The target is a transferase from Alphaproteobacteria, possibly just one domain of it.

Target sequence: MGENSVILEECTVQPYARLGVGTILWSKVHIGHHAQVGDFCFFASFCGIAGNARVGDCTFFGGQSGLVDNLGVGSNCIVGAGTILTENVPDGALAVSRGVRIVPNGARRFARTLLG

Starting minibinder: MRIYYFLRVRDKDGEIYDFDDEAEVSSGDPRLVERIASLMGEQLREMLKNNPDIVSIDLEIEAYD

Co-folded model of the target and the binder:
């Protein structure tokens, strides 16, 4: 665990994860096994960094954002709240989710069409 | 004790990105709030220095019972 880091309550840091100097985990953050997180990062509440994922230095994760297994986010990035990253993100990037698609009754139609 | 932060990032195109969050912590130690502010300040200063698309960052941190 990195020197001068702050970990607020109800966080999980799984085995072999590394956190750099000065990195802050807000409440209820999950850092997966073997994840490598750099220095001076900030993870807002309910962020999830999956196993073997990598995060550079000075990167900010907004609340309820996440990074999928084995992917990387660079240094000096900002990840928007509620954004789940399913691809690598280069240094200095702003990664945000733009809205949500709402399909009324879509769950019923989706289940019948695709799973059934 | 509850700790709240508000962060506003402005980019070169005039877009504004706001973030805020609150945590309940069992500690009432004011040094925790000061440490969080110091660490976030370091992060944000470095981000401004190394990210040419960010024009300004505003940070507010509050703690209350």
């Amino acid at each position: 665990m990195g020197e001068n880091s702050v970990i607020l309550e109800e966080c999980t840091v799984q085995p072999y994860a590394r956190l750099g100097v000065g990195t802050i985990l807000w409440s209820k953050v999950h850092i997966g096994h073997h994840a490598q997180v750099g220095d001076f990062c900030f993870f807002a509440s309910f962020c999830g960094i999956a196993g073997n994922a990598r995060v550079g230095d000075c990167t900010f994760f907004g609340g309820q954002s996440g990074l999928v297994d084995n992917l990387g986010v660079g240094s000096n990035c900002i990840v928007g709240a509620g954004t789940i990253l399913t691809e690598n993100v280069p240094d200095g990037a702003l990664a945000v989710s733009r809205g949500v698609r709402i399909v009324p009754n879509g769950a019923r139609r989706f289940a019948r069409t695709l799973l059934g | 004790m509850r700790i709240y932060y508000f962060l506003r990032v402005r980019d070169k195109d005039g877009e504004i990105y706001d973030f805020d969050d609150e945590a309940e912590v069992s500690s009432g130690d004011p040094r925790l709030v000061e440490r969080i502010a110091s660490l976030m300040g370091e992060q944000l200063r470095e981000m401004l220095k190394n990210n040419p698309d960010i024009v300004s960052i505003d940070l507010e941190i509050e703690a209350y019972d």

Every structure and binding outcome here is a computed prediction, and none has been measured.

## Step 1: Positions 24 and 36

Problem: The binder's Glu24 grazes target Glu9, and its helix residue Ile36 rests on target Val6 and Trp26. Would Glu24 to Gly plus Ile36 to Lys tighten or loosen the grip?

Solution: Loosen it greatly, in the prediction, and no reliable bound structure emerges. Lysine brings charge to a greasy patch and glycine may destabilize a strand, so either could be responsible.

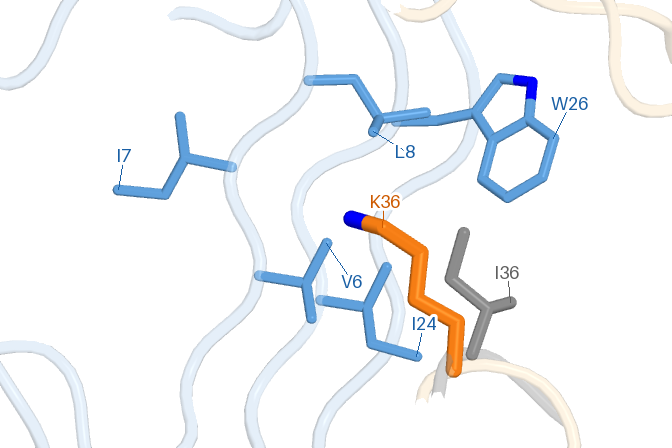
Ile36 to Lys, overlaid on the earlier design's pose, with the old side chain gray, the new one orange, and target residues including Val6 and Trp26 blue. The close-ups each come from a single predicted structure, whose polar contacts are dashed; a bond that most other predictions lack is treated as absent in the text.

## Step 2: Positions 19 and 35

Problem: The binder's Phe19 lies across target Phe60, Gly62, Ile78 and Gly80, while Arg35 hydrogen-bonds to target Asn4 and touches Val6. Do Phe19 to Tyr and Arg35 to Ala leave binding unchanged?

Solution: No, predicted binding falls sharply. Tyr19 loses target Ile78, and Ala35 makes no lasting contact. Both losses may contribute.

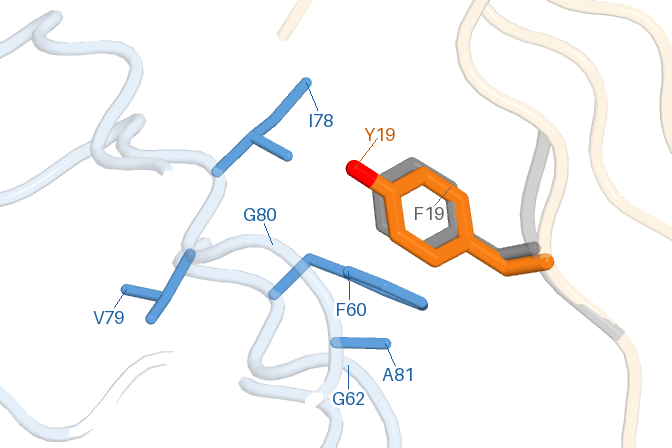
Phe19 to Tyr, with target Phe60, Gly62, Ile78 and Gly80.

## Step 3: Position 42

Problem: Glu42, on the binder's helix, leans against target Phe40. Is the interaction likely to be reinforced by Glu42 to Ile?

Solution: Yes, likely reinforced. Ile42 meets the same ring, and a hydrocarbon probably suits it better than a carboxylate does. The mutation joins the best design so far.

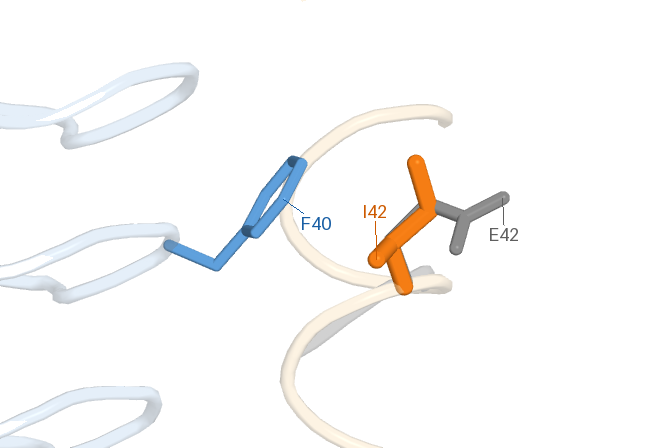
Glu42 to Ile, beside target Phe40.

## Step 4: Positions 23 and 51

Problem: The binder's Ala23 sits against target Trp26, and its loop residue Asn51 hydrogen-bonds to the target backbone at Asn76 and Gly92. Would Ala23 to Arg plus Asn51 to Arg tighten or loosen the grip?

Solution: The modelled grip is much looser. Arg23 adds target Ser27 and Arg51 adds a bond to target Ala93, though binder Tyr17 loses target Val96. These gains don't explain the drop; one or both sites may be poorly suited to a long, charged residue.

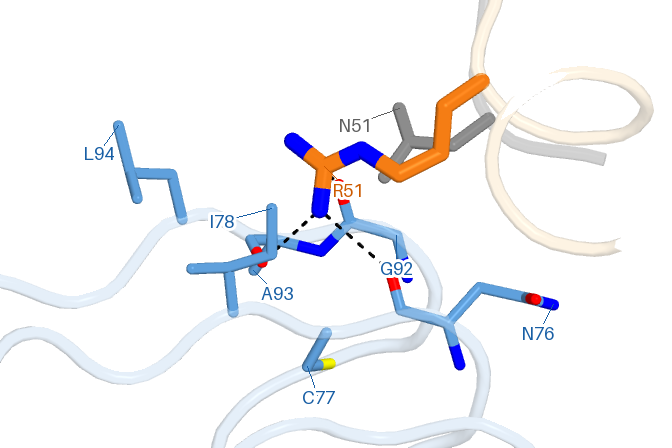
Asn51 to Arg, with target Asn76, Gly92 and Ala93.

## Step 5: Position 51

Problem: The binder's Asn51 bonds to the backbone of target Asn76 and Gly92. Does Asn51 to Asp leave binding unchanged?

Solution: No, computed binding goes down. Asp51 loses those bonds and only brushes target Gly92. The site probably needs a precisely placed hydrogen-bond donor, and aspartate's side chain has none.

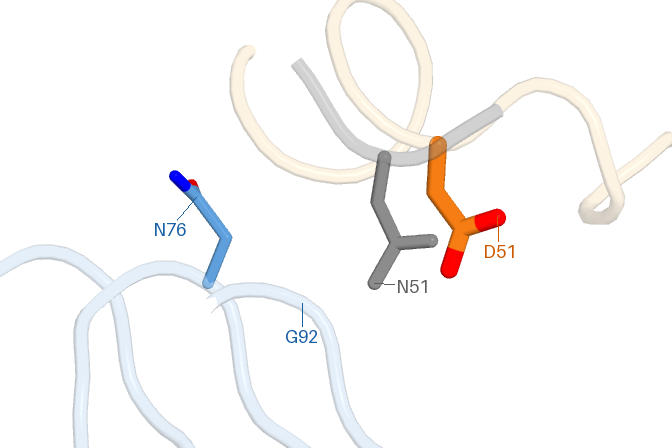
Asn51 to Asp, near target Asn76 and Gly92.

## Step 6: Position 47

Problem: Met47, on the binder's helix, touches target Ile78. Is Met47 to Ile likely to reinforce the interaction?

Solution: Yes, the prediction improves. Ile47 keeps target Ile78 and adds Cys58 and Asn76. Nearby, binder Asn50 reaches target Asn76, and Asn51 bonds to the backbone of target Ala93. The compact, branched side chain may let this end of the helix settle more snugly. Ile47 is carried forward.

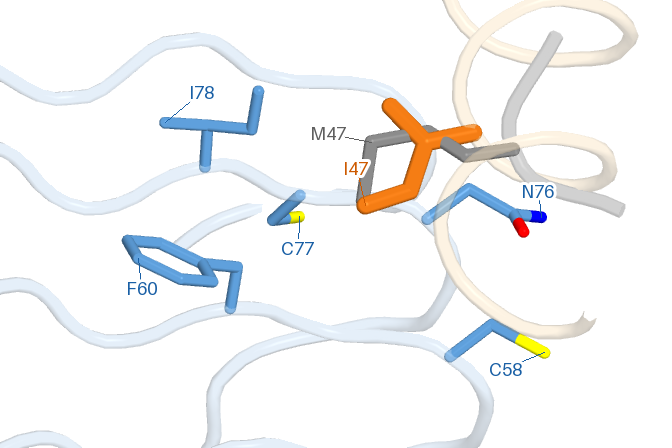
Met47 to Ile, with target Cys58, Asn76 and Ile78.

## Step 7: Positions 43 and 46

Problem: The binder's Gln43 bonds to the backbone of target Phe40 and Thr59 and lies against Phe40 and Cys58. Binder Glu46 also touches that cysteine. Would Gln43 to Asn plus Glu46 to Asn tighten or loosen the grip?

Solution: Tighten it, the prediction says. Asn43 keeps the backbone bonds but gives up the packing, Asn46 stays on target Cys58, and binder Val25 loses target Leu8. The contacts don't explain the gain, which could come from the shorter amide or the removed charge. Both mutations enter the best design so far.

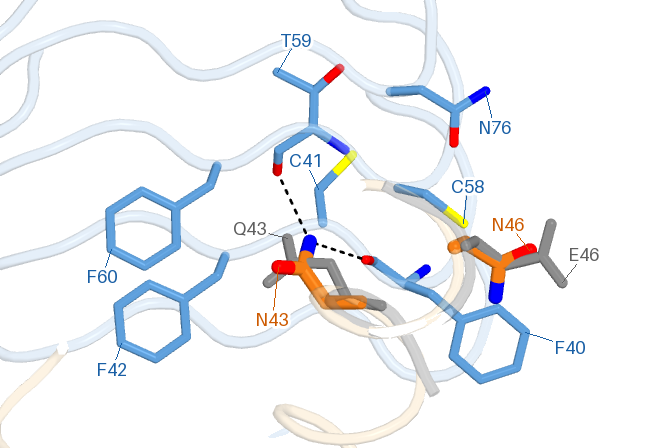
Gln43 to Asn and Glu46 to Asn, with target Phe40, Cys58 and Thr59.

## Step 8: Position 22

Problem: Glu22, in the binder's second strand, uses its backbone to hydrogen-bond with target Trp26. Does Glu22 to Asp leave binding unchanged?

Solution: Yes, predicted binding is about the same. The bond survives, presumably because it doesn't involve the binder's side chain. The design keeps Glu22.

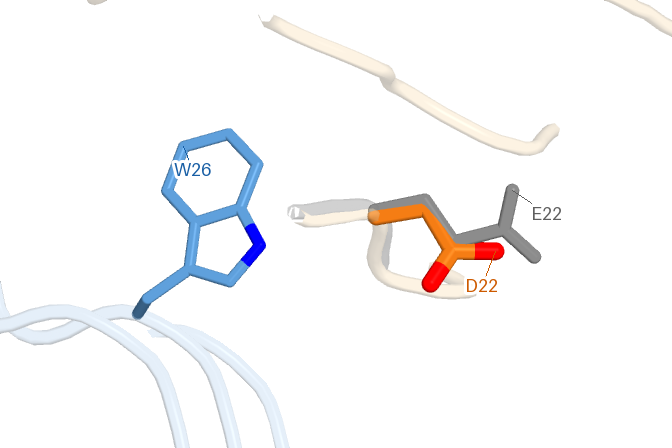
Glu22 to Asp, beside target Trp26.

## Step 9: Position 46

Problem: The binder's Asn46 rests on target Cys58. Is the interaction likely to be reinforced by Asn46 to His?

Solution: No, likely left as is. His46 makes the same contact, suggesting that either polar side chain will serve. Asn46 stays.

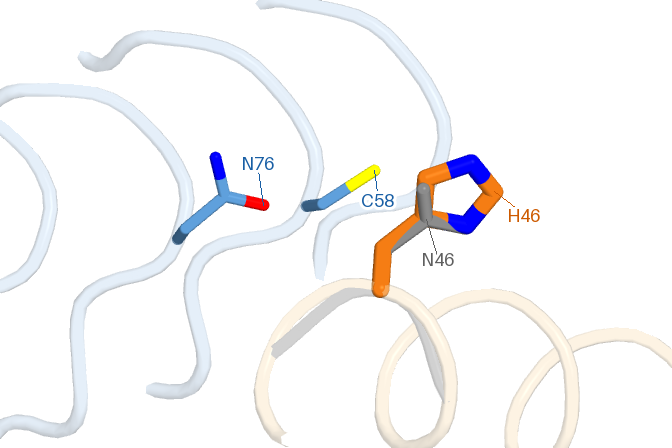
Asn46 to His, with target Cys58 and Asn76.

## Step 10: Positions 11 and 19

Problem: The binder's Asp11 touches target Leu94, and Phe19 now covers target Phe60, Gly62, Ile78, Gly80 and Ala81. Would Asp11 to Glu plus Phe19 to His tighten or loosen the grip?

Solution: It is predicted to loosen. Glu11 still touches target Leu94, but His19 retains only target Phe60. The smaller, more polar ring is the likelier cause, though it isn't tested alone.

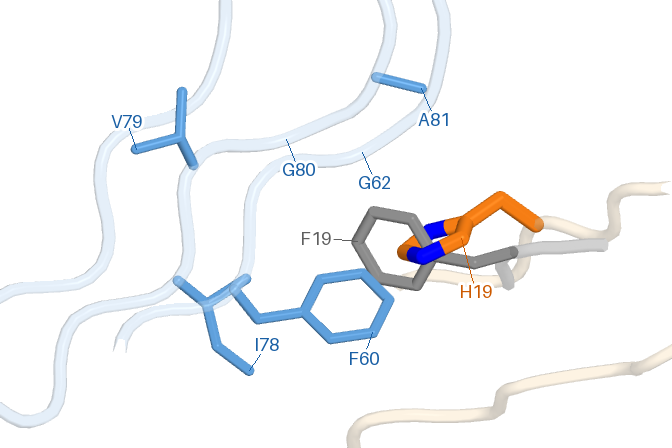
Phe19 to His, with target Phe60, Gly62, Ile78, Gly80 and Ala81.

## Step 11: Positions 19 and 32

Problem: The binder's Phe19 spans the target patch from Phe60 to Ala81, while Leu32, on the helix, just brushes target Val6. Do Phe19 to Asp and Leu32 to Met leave binding unchanged?

Solution: No, modelled binding declines. Met32 sits more firmly on target Val6, but Asp19 keeps only target Gly62, and binder Glu22 loses its backbone bond. Glycines leave a flat surface that a phenyl ring probably covers better than a small acid can, although either mutation may contribute.

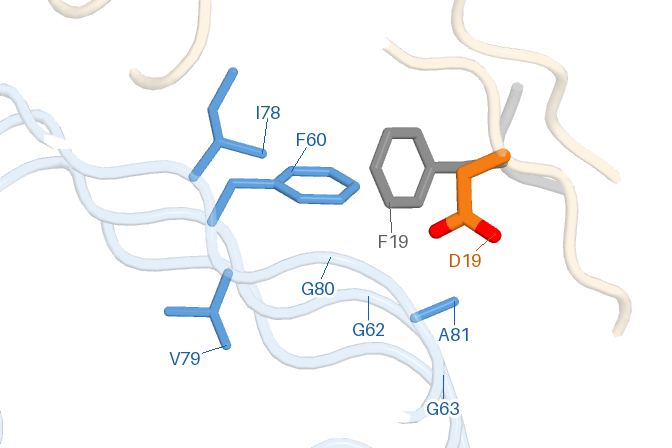
Phe19 to Asp, with target Phe60, Gly62, Ile78 and Gly80.

## Step 12: Position 51

Problem: The binder's Asn51 now bonds to the target backbone at Asn76, Gly92 and Ala93. Is Asn51 to Gln likely to reinforce the interaction?

Solution: No, likely undermined. Gln51 makes the same bonds, so the contacts offer no explanation. Perhaps the longer, more flexible side chain pays more to hold its amide in place.

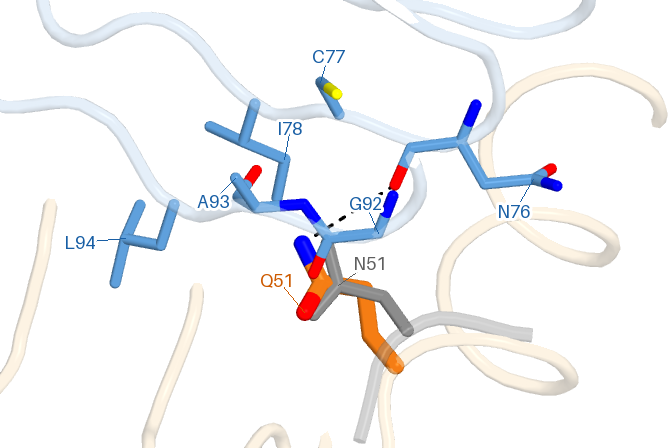
Asn51 to Gln, with target Asn76, Gly92 and Ala93.

## Step 13: Position 51

Problem: Besides making its backbone bonds, the binder's Asn51 nestles against target Gly92. Would Asn51 to Trp tighten or loosen the grip?

Solution: Loosen it a great deal, by prediction. Trp51 lies on target Ile78, Ala93 and Leu94, but the hydrogen bonds vanish. Binder Val9, Tyr17 and Phe19 also lose target Ile78, Val96 and Ala81 respectively, suggesting that the bulky ring disturbs the neighboring packing.

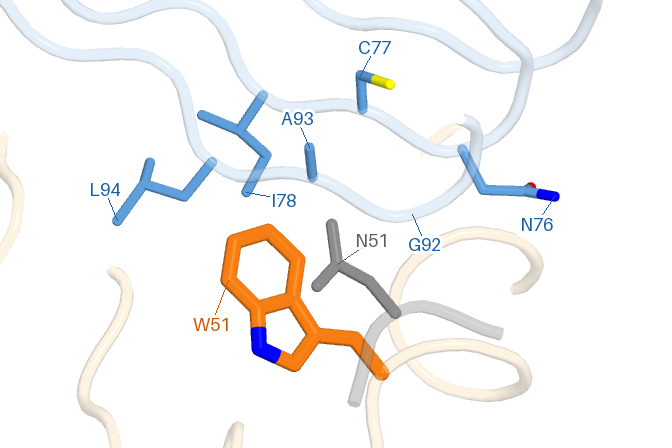
Asn51 to Trp, with target Ile78, Gly92, Ala93 and Leu94.

## Step 14: Position 3

Problem: Ile3, in the binder's first strand, touches target Trp26. Does Ile3 to Phe leave binding unchanged?

Solution: No, computed binding weakens. Phe3 still meets the tryptophan, but binder Ser26 loses its backbone bond to target Glu9. The larger side chain may nudge that loop out of place.

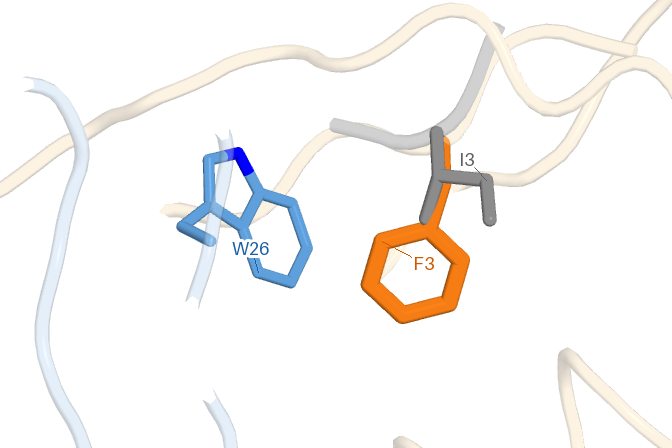
Ile3 to Phe, beside target Trp26.

## Step 15: Positions 23 and 32

Problem: The binder's Ala23 lies against target Trp26, and Leu32 grazes target Val6. Are Ala23 to Tyr and Leu32 to Val likely to reinforce the interaction?

Solution: No, they likely undermine it severely. Tyr23 adds target Leu8, Ser27 and Ser45, while Val32 only skims Leu8. Binder Glu22 and Ser26 lose their backbone bonds, though Ser26 gains a side-chain bond to target Glu9, and binder Asn51 loses its bond to target Gly92. Crowding at position 23 would fit both this result and step 4, but each includes another mutation.

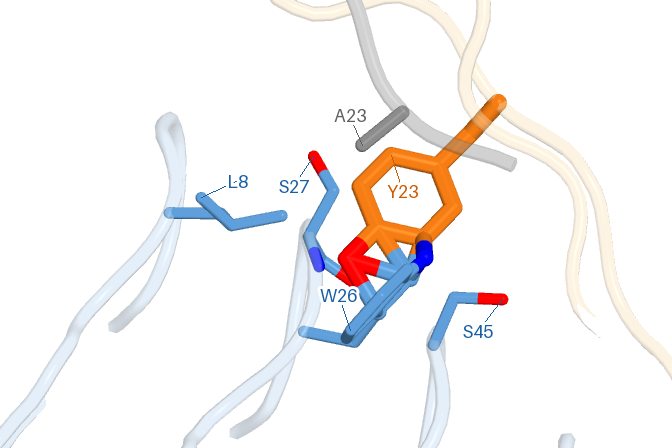
Ala23 to Tyr, with target Leu8, Trp26, Ser27 and Ser45.

## Step 16: Positions 9 and 50

Problem: The binder's Val9 touches target Ile78, and Asn50 touches target Asn76. Would Val9 to Met plus Asn50 to His tighten or loosen the grip?

Solution: The predicted grip loosens. His50 keeps its contact and Met9 adds target Phe60. However, binder Phe19 loses target Ile78 and Ala81, and binder Ile47 trades target Cys58 for Phe60. Methionine may displace its neighbors, though a role for histidine can't be excluded.

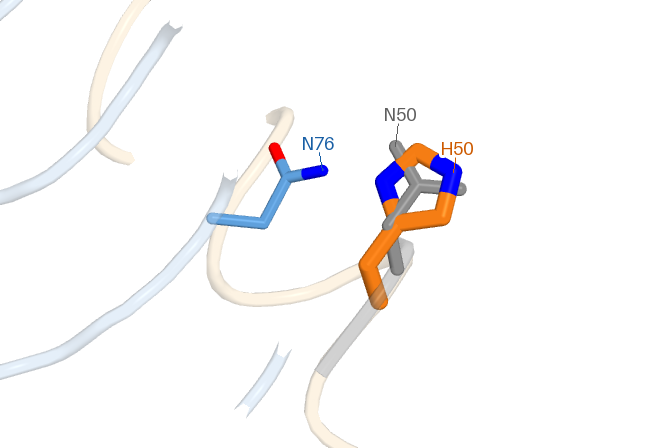
Asn50 to His, beside target Asn76.

## Step 17: Position 24

Problem: The binder's Glu24 has only a glancing contact with target Glu9. Does Glu24 to Lys leave binding unchanged?

Solution: Yes, essentially unchanged in the prediction. Lys24 is just as loosely engaged, probably too loosely for the opposite charges to help. Elsewhere, binder Val25 regains target Leu8 and binder Glu22 loses its backbone bond. Glu24 is retained.

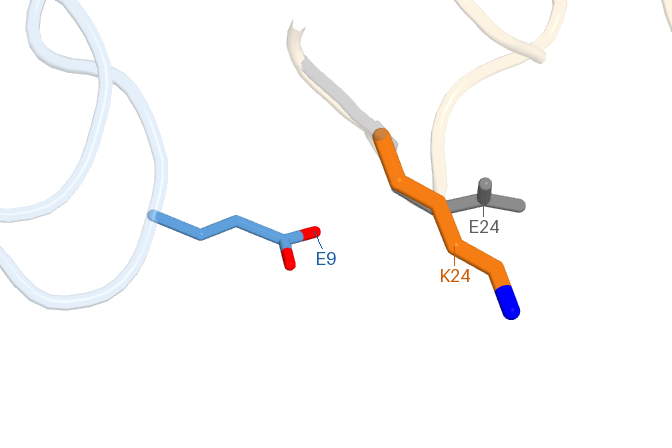
Glu24 to Lys, near target Glu9.

## Step 18: Position 3

Problem: The binder's Ile3 rests on target Trp26. Is the interaction likely to be reinforced by Ile3 to Val?

Solution: No, it likely stays about the same. Val3 keeps the contact, so a compact branched residue seems sufficient here, where phenylalanine may be too large. Ile3 remains.

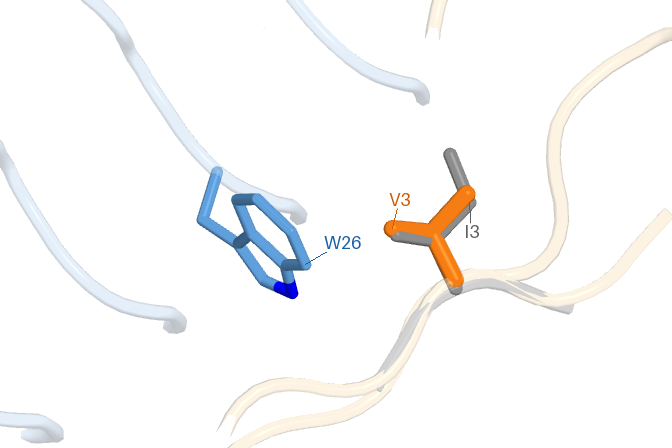
Ile3 to Val, beside target Trp26.

## Step 19: Position 32

Problem: The binder's Leu32 makes only light contact with target Val6. Would Leu32 to Asp tighten or loosen the grip?

Solution: Loosen it, according to the model. Asp32 has no stable target contact, and binder Glu22 loses its backbone bond. Binder Phe19 loses target Ala81, while binder Asn43 gives up its bond to target Thr59 and leans on Phe40 and Cys58. Leucine may help support the binder's helix in a way that aspartate cannot.

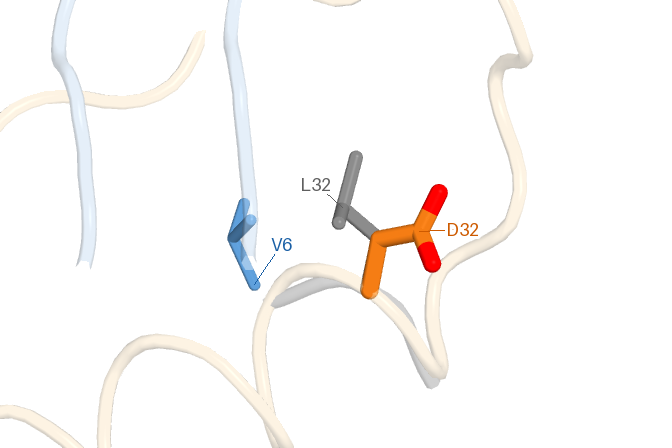
Leu32 to Asp, near target Val6.

## The best design overall

The best design comes from step 7 and carries Glu42 to Ile, Gln43 to Asn, Glu46 to Asn and Met47 to Ile, all on the helix. It is predicted to bind far better than the start, with a confidently modelled interface.

Final sequence: MRIYYFLRVRDKDGEIYDFDDEAEVSSGDPRLVERIASLMGINLRNILKNNPDIVSIDLEIEAYD

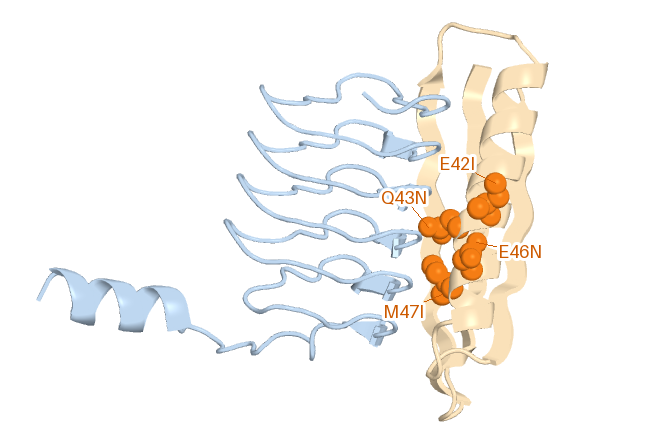
The final complex, with the target pale blue, the binder pale orange, and side chains that differ from the start as orange spheres.

## What this target wants

The predictions favor compact hydrophobic side chains against the target's strands. On the binder's helix, that means Ile42 against target Phe40, and Ile47 against target Cys58, Asn76 and Ile78. Binder Ile3 (or valine), Ala23 and Ile36 surround target Trp26, and binder Phe19 covers the patch around target Phe60, Gly62, Ile78 and Gly80. Support for Phe19, Ala23 and Ile36 is less direct, since they are only changed in pairs.

They also favor short amides that bond to the target's backbone. Binder Asn51, facing target Asn76, Gly92 and Ala93, outperforms every replacement tried. Binder Asn43, introduced together with Asn46, bonds to target Phe40 and Thr59. Binder Arg35, which bonds to the target backbone at Asn4 and Ser5, is probably worth keeping too.

Binder positions 22, 24 and 46 tolerate modest polar swaps without a predicted gain. The predictions argue against extra bulk at binder positions 3 and 51 and an acid at 32 or 51, and more tentatively against bulk at 9 and 23 or polar groups at 19 and 36. Larger side chains often reach more of this target while predicted binding gets worse.